Sequence changes in a minibinder against a WapI family immunity protein

The target is a WapI family immunity protein from Rhodanobacteraceae.

Target sequence: MKSIAFGGKEHERLEINVFGYGCAASGNYHDVNWLSVETFICCGGFHGKFPATFFTGDLQSFHSQLASLYQILTGTAKFETLEGQLKLEATGDGLGHIKISGEALDQAGIGNKLIFEIGIDQTQLQTSVQSLAAATSAFPVRT

Starting minibinder sequence: MVELELSPGEVRSSMPAVRGEPGFQALIAAARRNPPRAEARIKVELTPEEAEAVLEELERRAR

Co-folded model of the target and the binder:
């Protein structure tokens, strides 16, 4: 299991726990690149934990964007799951403040929606980039 | 309406192609009814336009 984390430990935190590929190692491209995950969100008076399935290519793209945001500190990194269950947008102000805006459904397509924001600094962003890099290394896009 | 036969991964990968269309909910429902198994084949009914968009999206994402 690889854990991707944003924010602190208790009050403003998004955690994506990647358990592994959802299907057997063989199959077509679309069957071998889905990840079984659990998402945890804690923001203000709200918290939720729900299962999800993420595509390896979208995590890899998000890692690339987030790494660039860490280097430049301005701009935007976006992540949207193919089922529309989780949407994230990380935006930097150029001064080391990063705002992560998110929308999450507890069930894809039909679930309750939580709209949330997490504010992080440069050091926390670095930690997030490192955790995402570890996840994409452990569960690469398979061809 | 036409019928496509998709694997579990294909169902999920095709969803963006029909976001905002009735076919999106059909694919969501199909994914919920059919847990991912490598050999599963899932039948979904889509309009011809939706089916074309789905097949194009699957090809595009596999490049």
């Amino acid at each position: 299991m690889k854990s991707i984390a944003f924010g602190g430990k208790e009050h403003e935190r998004l955690e994506i726990n990647v358990f592994g590929y959802g299907c057997a190692a063989s199959g077509n491209y679309h069957d071998v690149n889905w990840l079984s995950v659990e998402t945890f969100i804690c923001c203000g008076g709200f918290h939720g934990k729900f299962p999800a399935t993420f595509f390896t290519g979208d995590l890899q793209s998000f890692h690339s964007q987030l790494a660039s945001l860490y280097q430049i500190l301005t701009g935007t990194a976006k992540f949207e799951t193919l089922e529309g269950q989780l949407k994230l947008e990380a935006t930097g102000d150029g001064l080391g403040h990063i705002k992560i805006s998110g929308e999450a459904l507890d069930q894809a397509g039909i679930g309750n929606k939580l709209i949330f924001e997490i504010g992080i600094d440069q050091t926390q962003l670095q930690t997030s980039v490192q955790s995402l890099a570890a996840a994409t290394s452990a569960f690469p896009v398979r061809t | 309406m036409v019928e496509l036969e998709l694997s579990p991964g294909e169902v999920r990968s095709s969803m963006p192609a029909v976001r905002g269309e009735p076919g999106f909910q059909a694919l969501i429902a199909a994914a919920r009814r059919n847990p991912p198994r490598a050999e599963a084949r899932i039948k979904v009914e889509l309009t011809p336009e939706e089916a074309e968009a789905v097949l194009e999206e699957l090809e595009r994402r596999a490049r």

All structures and outcomes described here are computed, and none is measured.

Relative to the starting design, which is the first parent, R12->A with R61->K makes the predicted interaction weaker. In the parent, R12 in helix 1 lies against target W34 and forms a salt bridge with E83, while R61 in helix 3 pairs with target D58 and touches L82. Alanine removes most of one side chain and lysine shortens the other, but the mutant cannot be placed reliably on the target, and the two effects cannot be separated.

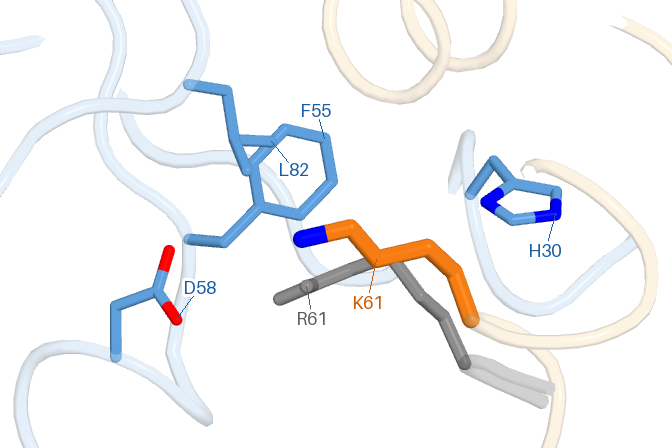
R61->K near target H30, F55, D58 and L82, with the old side chain gray, the new one orange and target residues blue. Throughout, dashed lines are the polar contacts of just the one model drawn; only those that persist from model to model count as bonds in the text.

S13->L with V18->F, both in helix 1, likely disfavors complex formation to a large degree. The parent's S13 hydrogen-bonds to target H30 and W34, whereas its V18 makes no lasting contact. Leucine cannot form those side-chain bonds, a plausible cause, although the binding mode is uncertain and the phenylalanine may contribute.

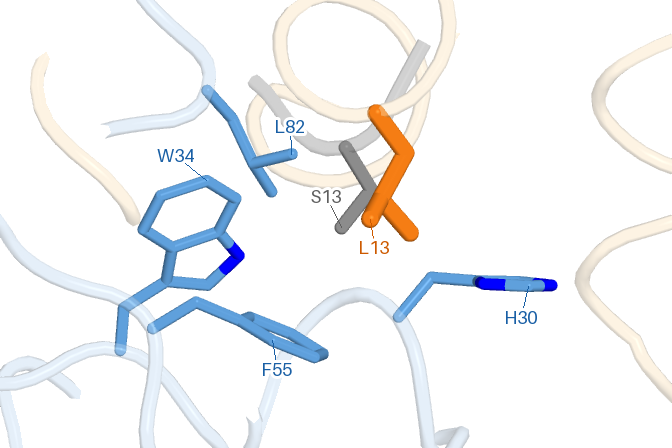
S13->L with target H30, W34, F55 and L82.

The predicted effect of G9->S on binding is strongly negative. In helix 1, the backbone of G9 hydrogen-bonds to target D31 and W34. So close an approach may leave no room for a side chain, and the mutant yields no dependable complex.

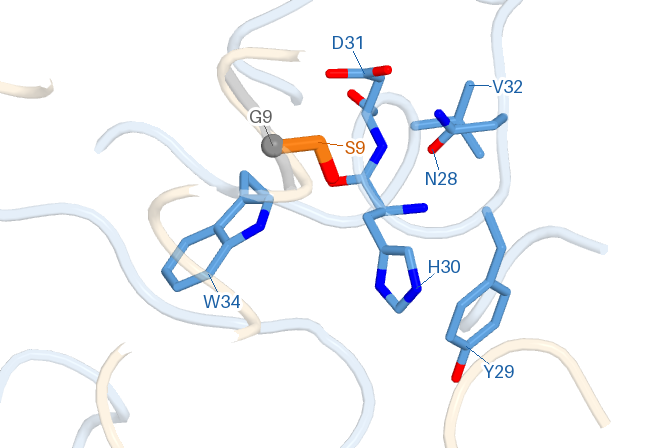
G9->S laid onto the parent's pose, near target H30, D31 and W34.

Modelled affinity decreases from that of the parent following E10->K. The helix 1 glutamate hydrogen-bonds to target N28 and rests against H30. Lysine reverses the charge and cannot accept a hydrogen bond, which may explain the loss, though its own contacts are unresolved.

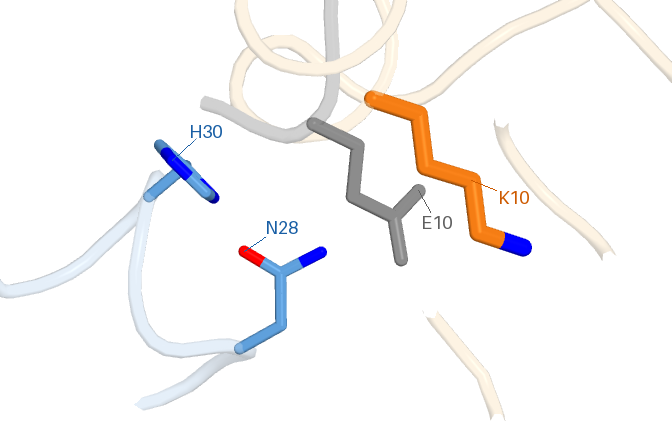
E10->K with target N28 and H30.

When R19->K is applied, binding should persist about unchanged, and the parent is kept. In the loop after helix 1, either residue forms a salt bridge with target E80. Lysine loses arginine's hydrogen bond to the target L82 backbone and sits near the like-charged target K87, and binder G9 loses its bond to target W34. These differences appear to cost little.

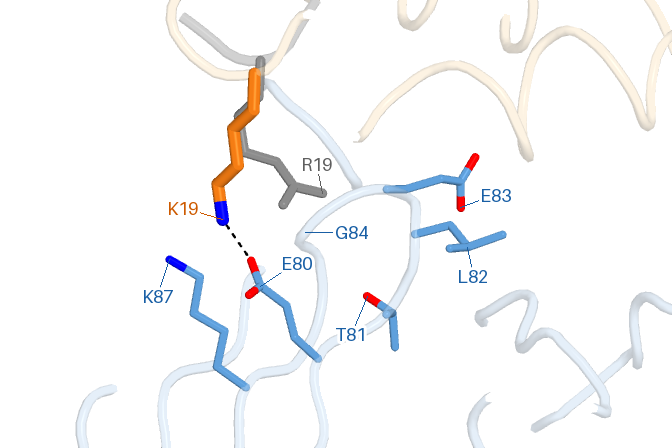
R19->K with target E80, L82 and K87.

Per the model, G9->A probably lowers affinity sharply. No reliable bound arrangement emerges, suggesting that even a methyl group obstructs the binder backbone's approach to target D31 and W34.

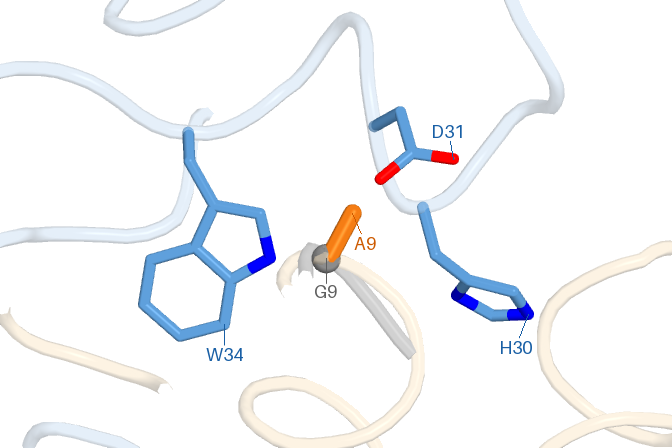
G9->A laid onto the parent's pose, with target H30, D31 and W34.

Compared with the parent, G9->R makes the predicted interaction much weaker. Arginine could in principle pair with target D31, yet the mutant has no well-defined placement. The shared result for serine, alanine and arginine points to a lack of space.

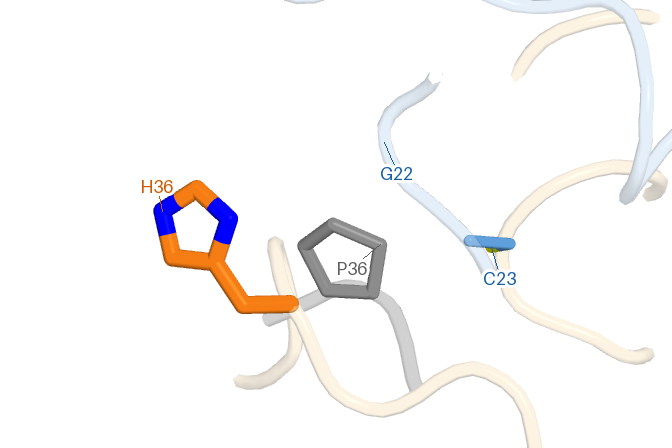
P36->H with target G22 and C23.

Wait: the order of these two mutants matters for reading, as P36->H precedes G9->R, though both share the same parent. P36->H likely leaves complex formation unaffected and is not retained. Proline, in the loop after helix 2, only grazes target G22 and C23, and histidine finds no steady partner. Binder A38 gains contact with target C23, while binder G9 loses its bond to target W34.

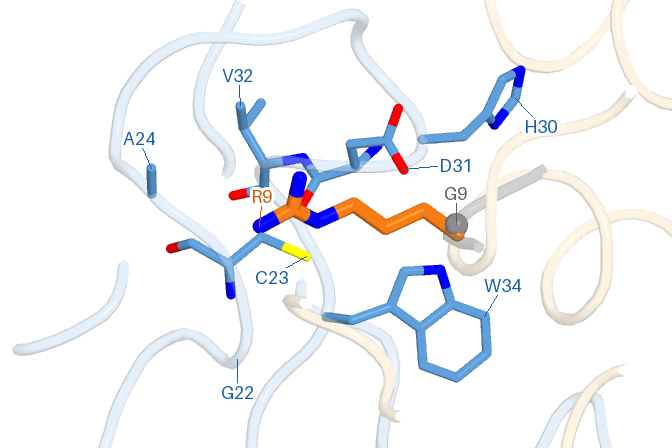
G9->R laid onto the parent's pose, near target C23, H30, D31 and W34.

The computed effect of S7->K on binding is negative. S7, in the loop before helix 1, hydrogen-bonds to target D31. Lysine offers a complementary charge but may be too long to replace that short link, and the mutant's position on the target is uncertain.

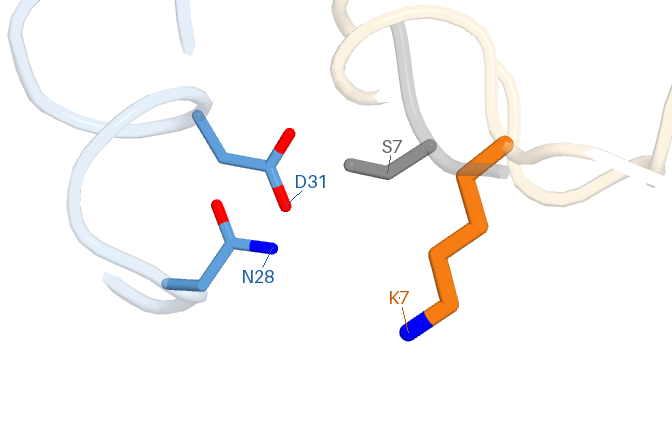
S7->K with target N28 and D31.

Predicted affinity falls far below the parent's following P8->W. This helix 1 proline only brushes target D31, so lost contacts do not explain the result, and no trustworthy complex is obtained. Tryptophan may crowd the close approach of neighboring binder G9, or proline may help start the helix.

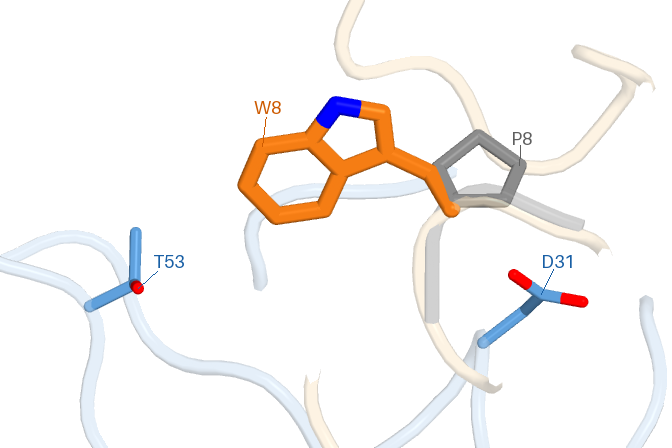
P8->W laid onto the parent's pose, with target D31 and T53.

When P36->L is applied, contact with the target should strengthen, and this mutant becomes the parent. Where proline scarcely reached the surface, leucine nestles against target G22, W34 and T53. The added nonpolar packing apparently outweighs the loss of the bond between binder G9 and target D31.

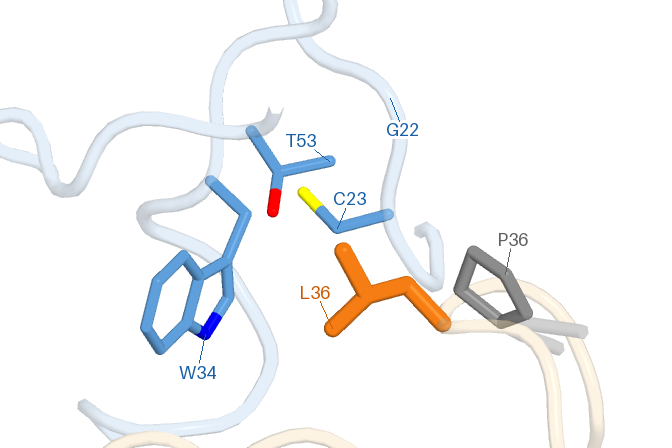
P36->L with target G22, C23, W34 and T53.

According to the model, I28->W with L36->Y probably lowers affinity greatly. The parent's I28, in helix 2, lies against target A108 and G109, and its L36 fits beside target W34 and T53. Either aromatic replacement could be too bulky, but without a credible bound structure neither can be singled out.

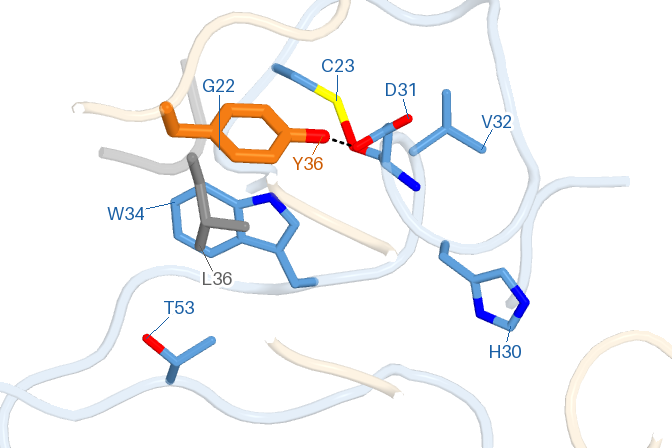
L36->Y with target G22, C23, W34 and T53.

Relative to the parent, R32->H with R61->I makes the predicted interaction stronger, and both changes are carried forward. In helix 2, histidine trades a hydrogen bond to target Q107 for one to the A108 backbone and still touches I110. In helix 3, isoleucine gives up the salt bridge with target D58 and the contact with L82 to sit against target Y29, H30 and F55. A branched nonpolar side chain plausibly suits these rings, though either change may supply the gain.

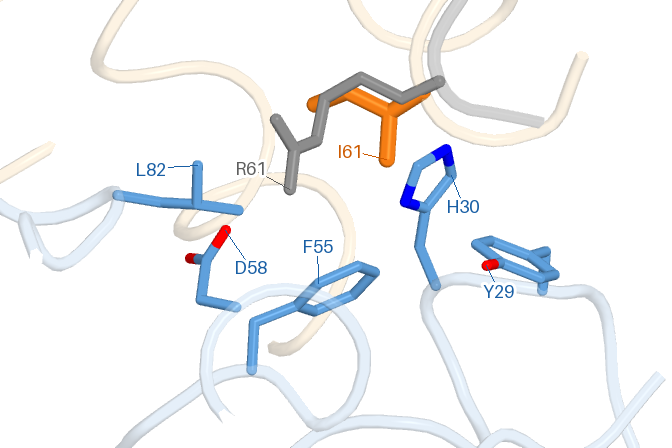
R61->I with target Y29, H30, F55, D58 and L82.

R37->S with I61->Y likely disfavors complex formation. Binder loop residue 37, formerly in slight contact with target G22, now forms a backbone hydrogen bond with it, and tyrosine meets the same target rings as isoleucine. However, binder L36 loses contact with target C23, and binder A62 with target Y29, suggesting a shifted fit.

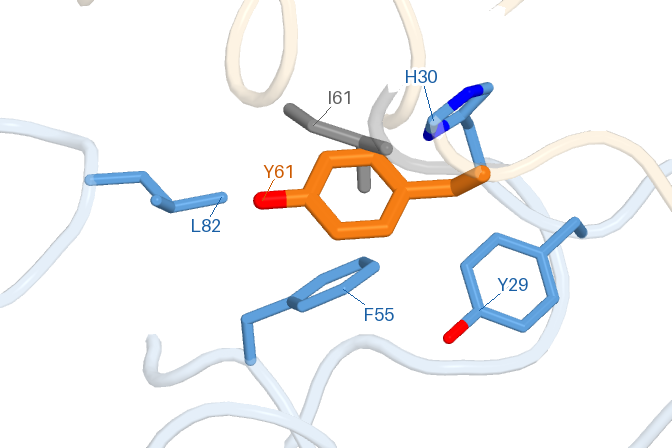
I61->Y with target Y29, H30, F55 and L82.

The predicted effect of L36->Y alone on binding is strongly negative. Tyrosine retains leucine's contacts with target G22, C23 and W34 but loses T53. New contacts from binder G9 to target D31 and from binder E10 to target N28 do not compensate. The site appears to suit leucine's shape better than a long, flat ring, although the contacts hardly explain so large a drop.

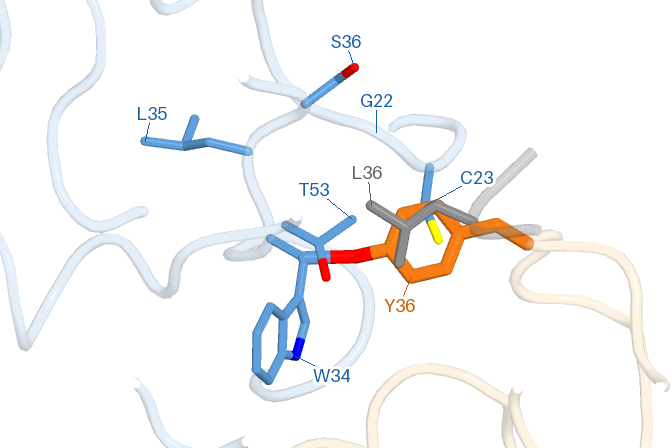
L36->Y with target G22, C23, W34 and T53.

Expected affinity increases over the parent's following R37->S alone, and the change is kept. Serine only skims target C23 and D31. Binder A38 settles against target D31, while binder R19 loses its salt bridge with target E80 and binder L36 its contact with target C23. The contacts give no clear reason for the gain, though a smaller residue may let the loop seat better. The result implicates I61->Y in the earlier paired loss.

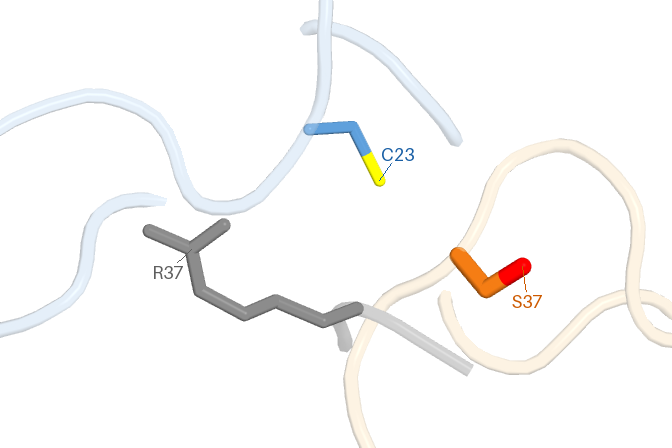
R37->S near target C23, with the old binder laid onto the new pose.

When S13->F and P16->V are applied in helix 1, contact with the target should weaken greatly. Phenylalanine touches target S26, Y29, V32 and W34 but lacks serine's hydrogen bonds to H30 and W34, and valine meets target F55 in place of L82. Binder G9, E10 and R19 also lose their hydrogen bonds to target W34, N28 and L82, respectively. Added bulk probably displaces the helix, though neither change is tested alone.

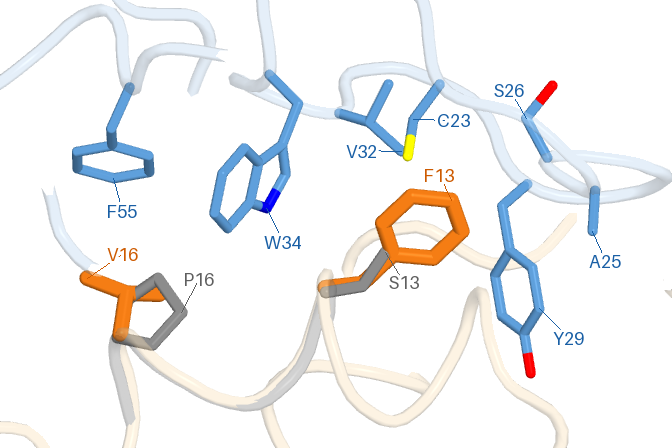
S13->F and P16->V near target S26, Y29, V32, W34 and F55, with the old binder laid onto the new pose.

The best design carries R32->H, P36->L, R37->S and R61->I. It is predicted to bind far better than the start, with a confidently modelled interface.

Final sequence: MVELELSPGEVRSSMPAVRGEPGFQALIAAAHRNPLSAEARIKVELTPEEAEAVLEELERIAR

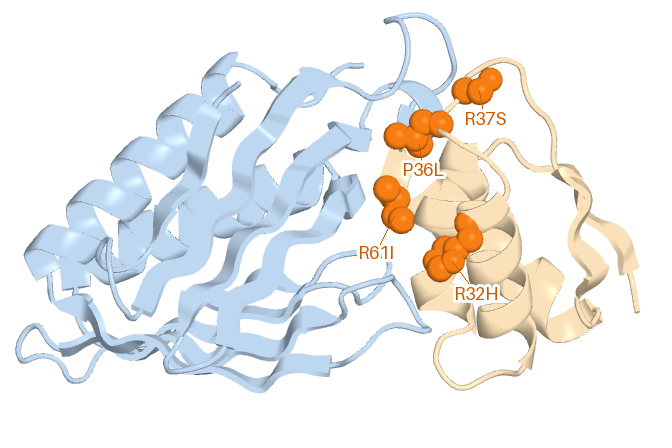
The final complex, with the target pale blue, the binder pale orange and side chains that differ from the start as orange spheres.

The predictions favor a binder whose first helix lies close against target H30, D31 and W34, with glycine at 9, proline at 8, small hydrogen-bonding serines at 7 and 13, and glutamate at 10 to meet target N28. Around this core they favor medium-sized aliphatic side chains: leucine at 36 against target W34 and T53, and isoleucine at 61 against target Y29, H30 and F55, the latter introduced together with histidine at 32. Serine is preferred to arginine at binder position 37, and position 19 tolerates either arginine or lysine. Binder R12 and I28 are best retained, on the evidence of paired changes only. The predictions argue against any side chain at 9, lysine at 7 or 10, large aromatic rings at 8, 36 or 61, and probably bulky nonpolar residues at 13.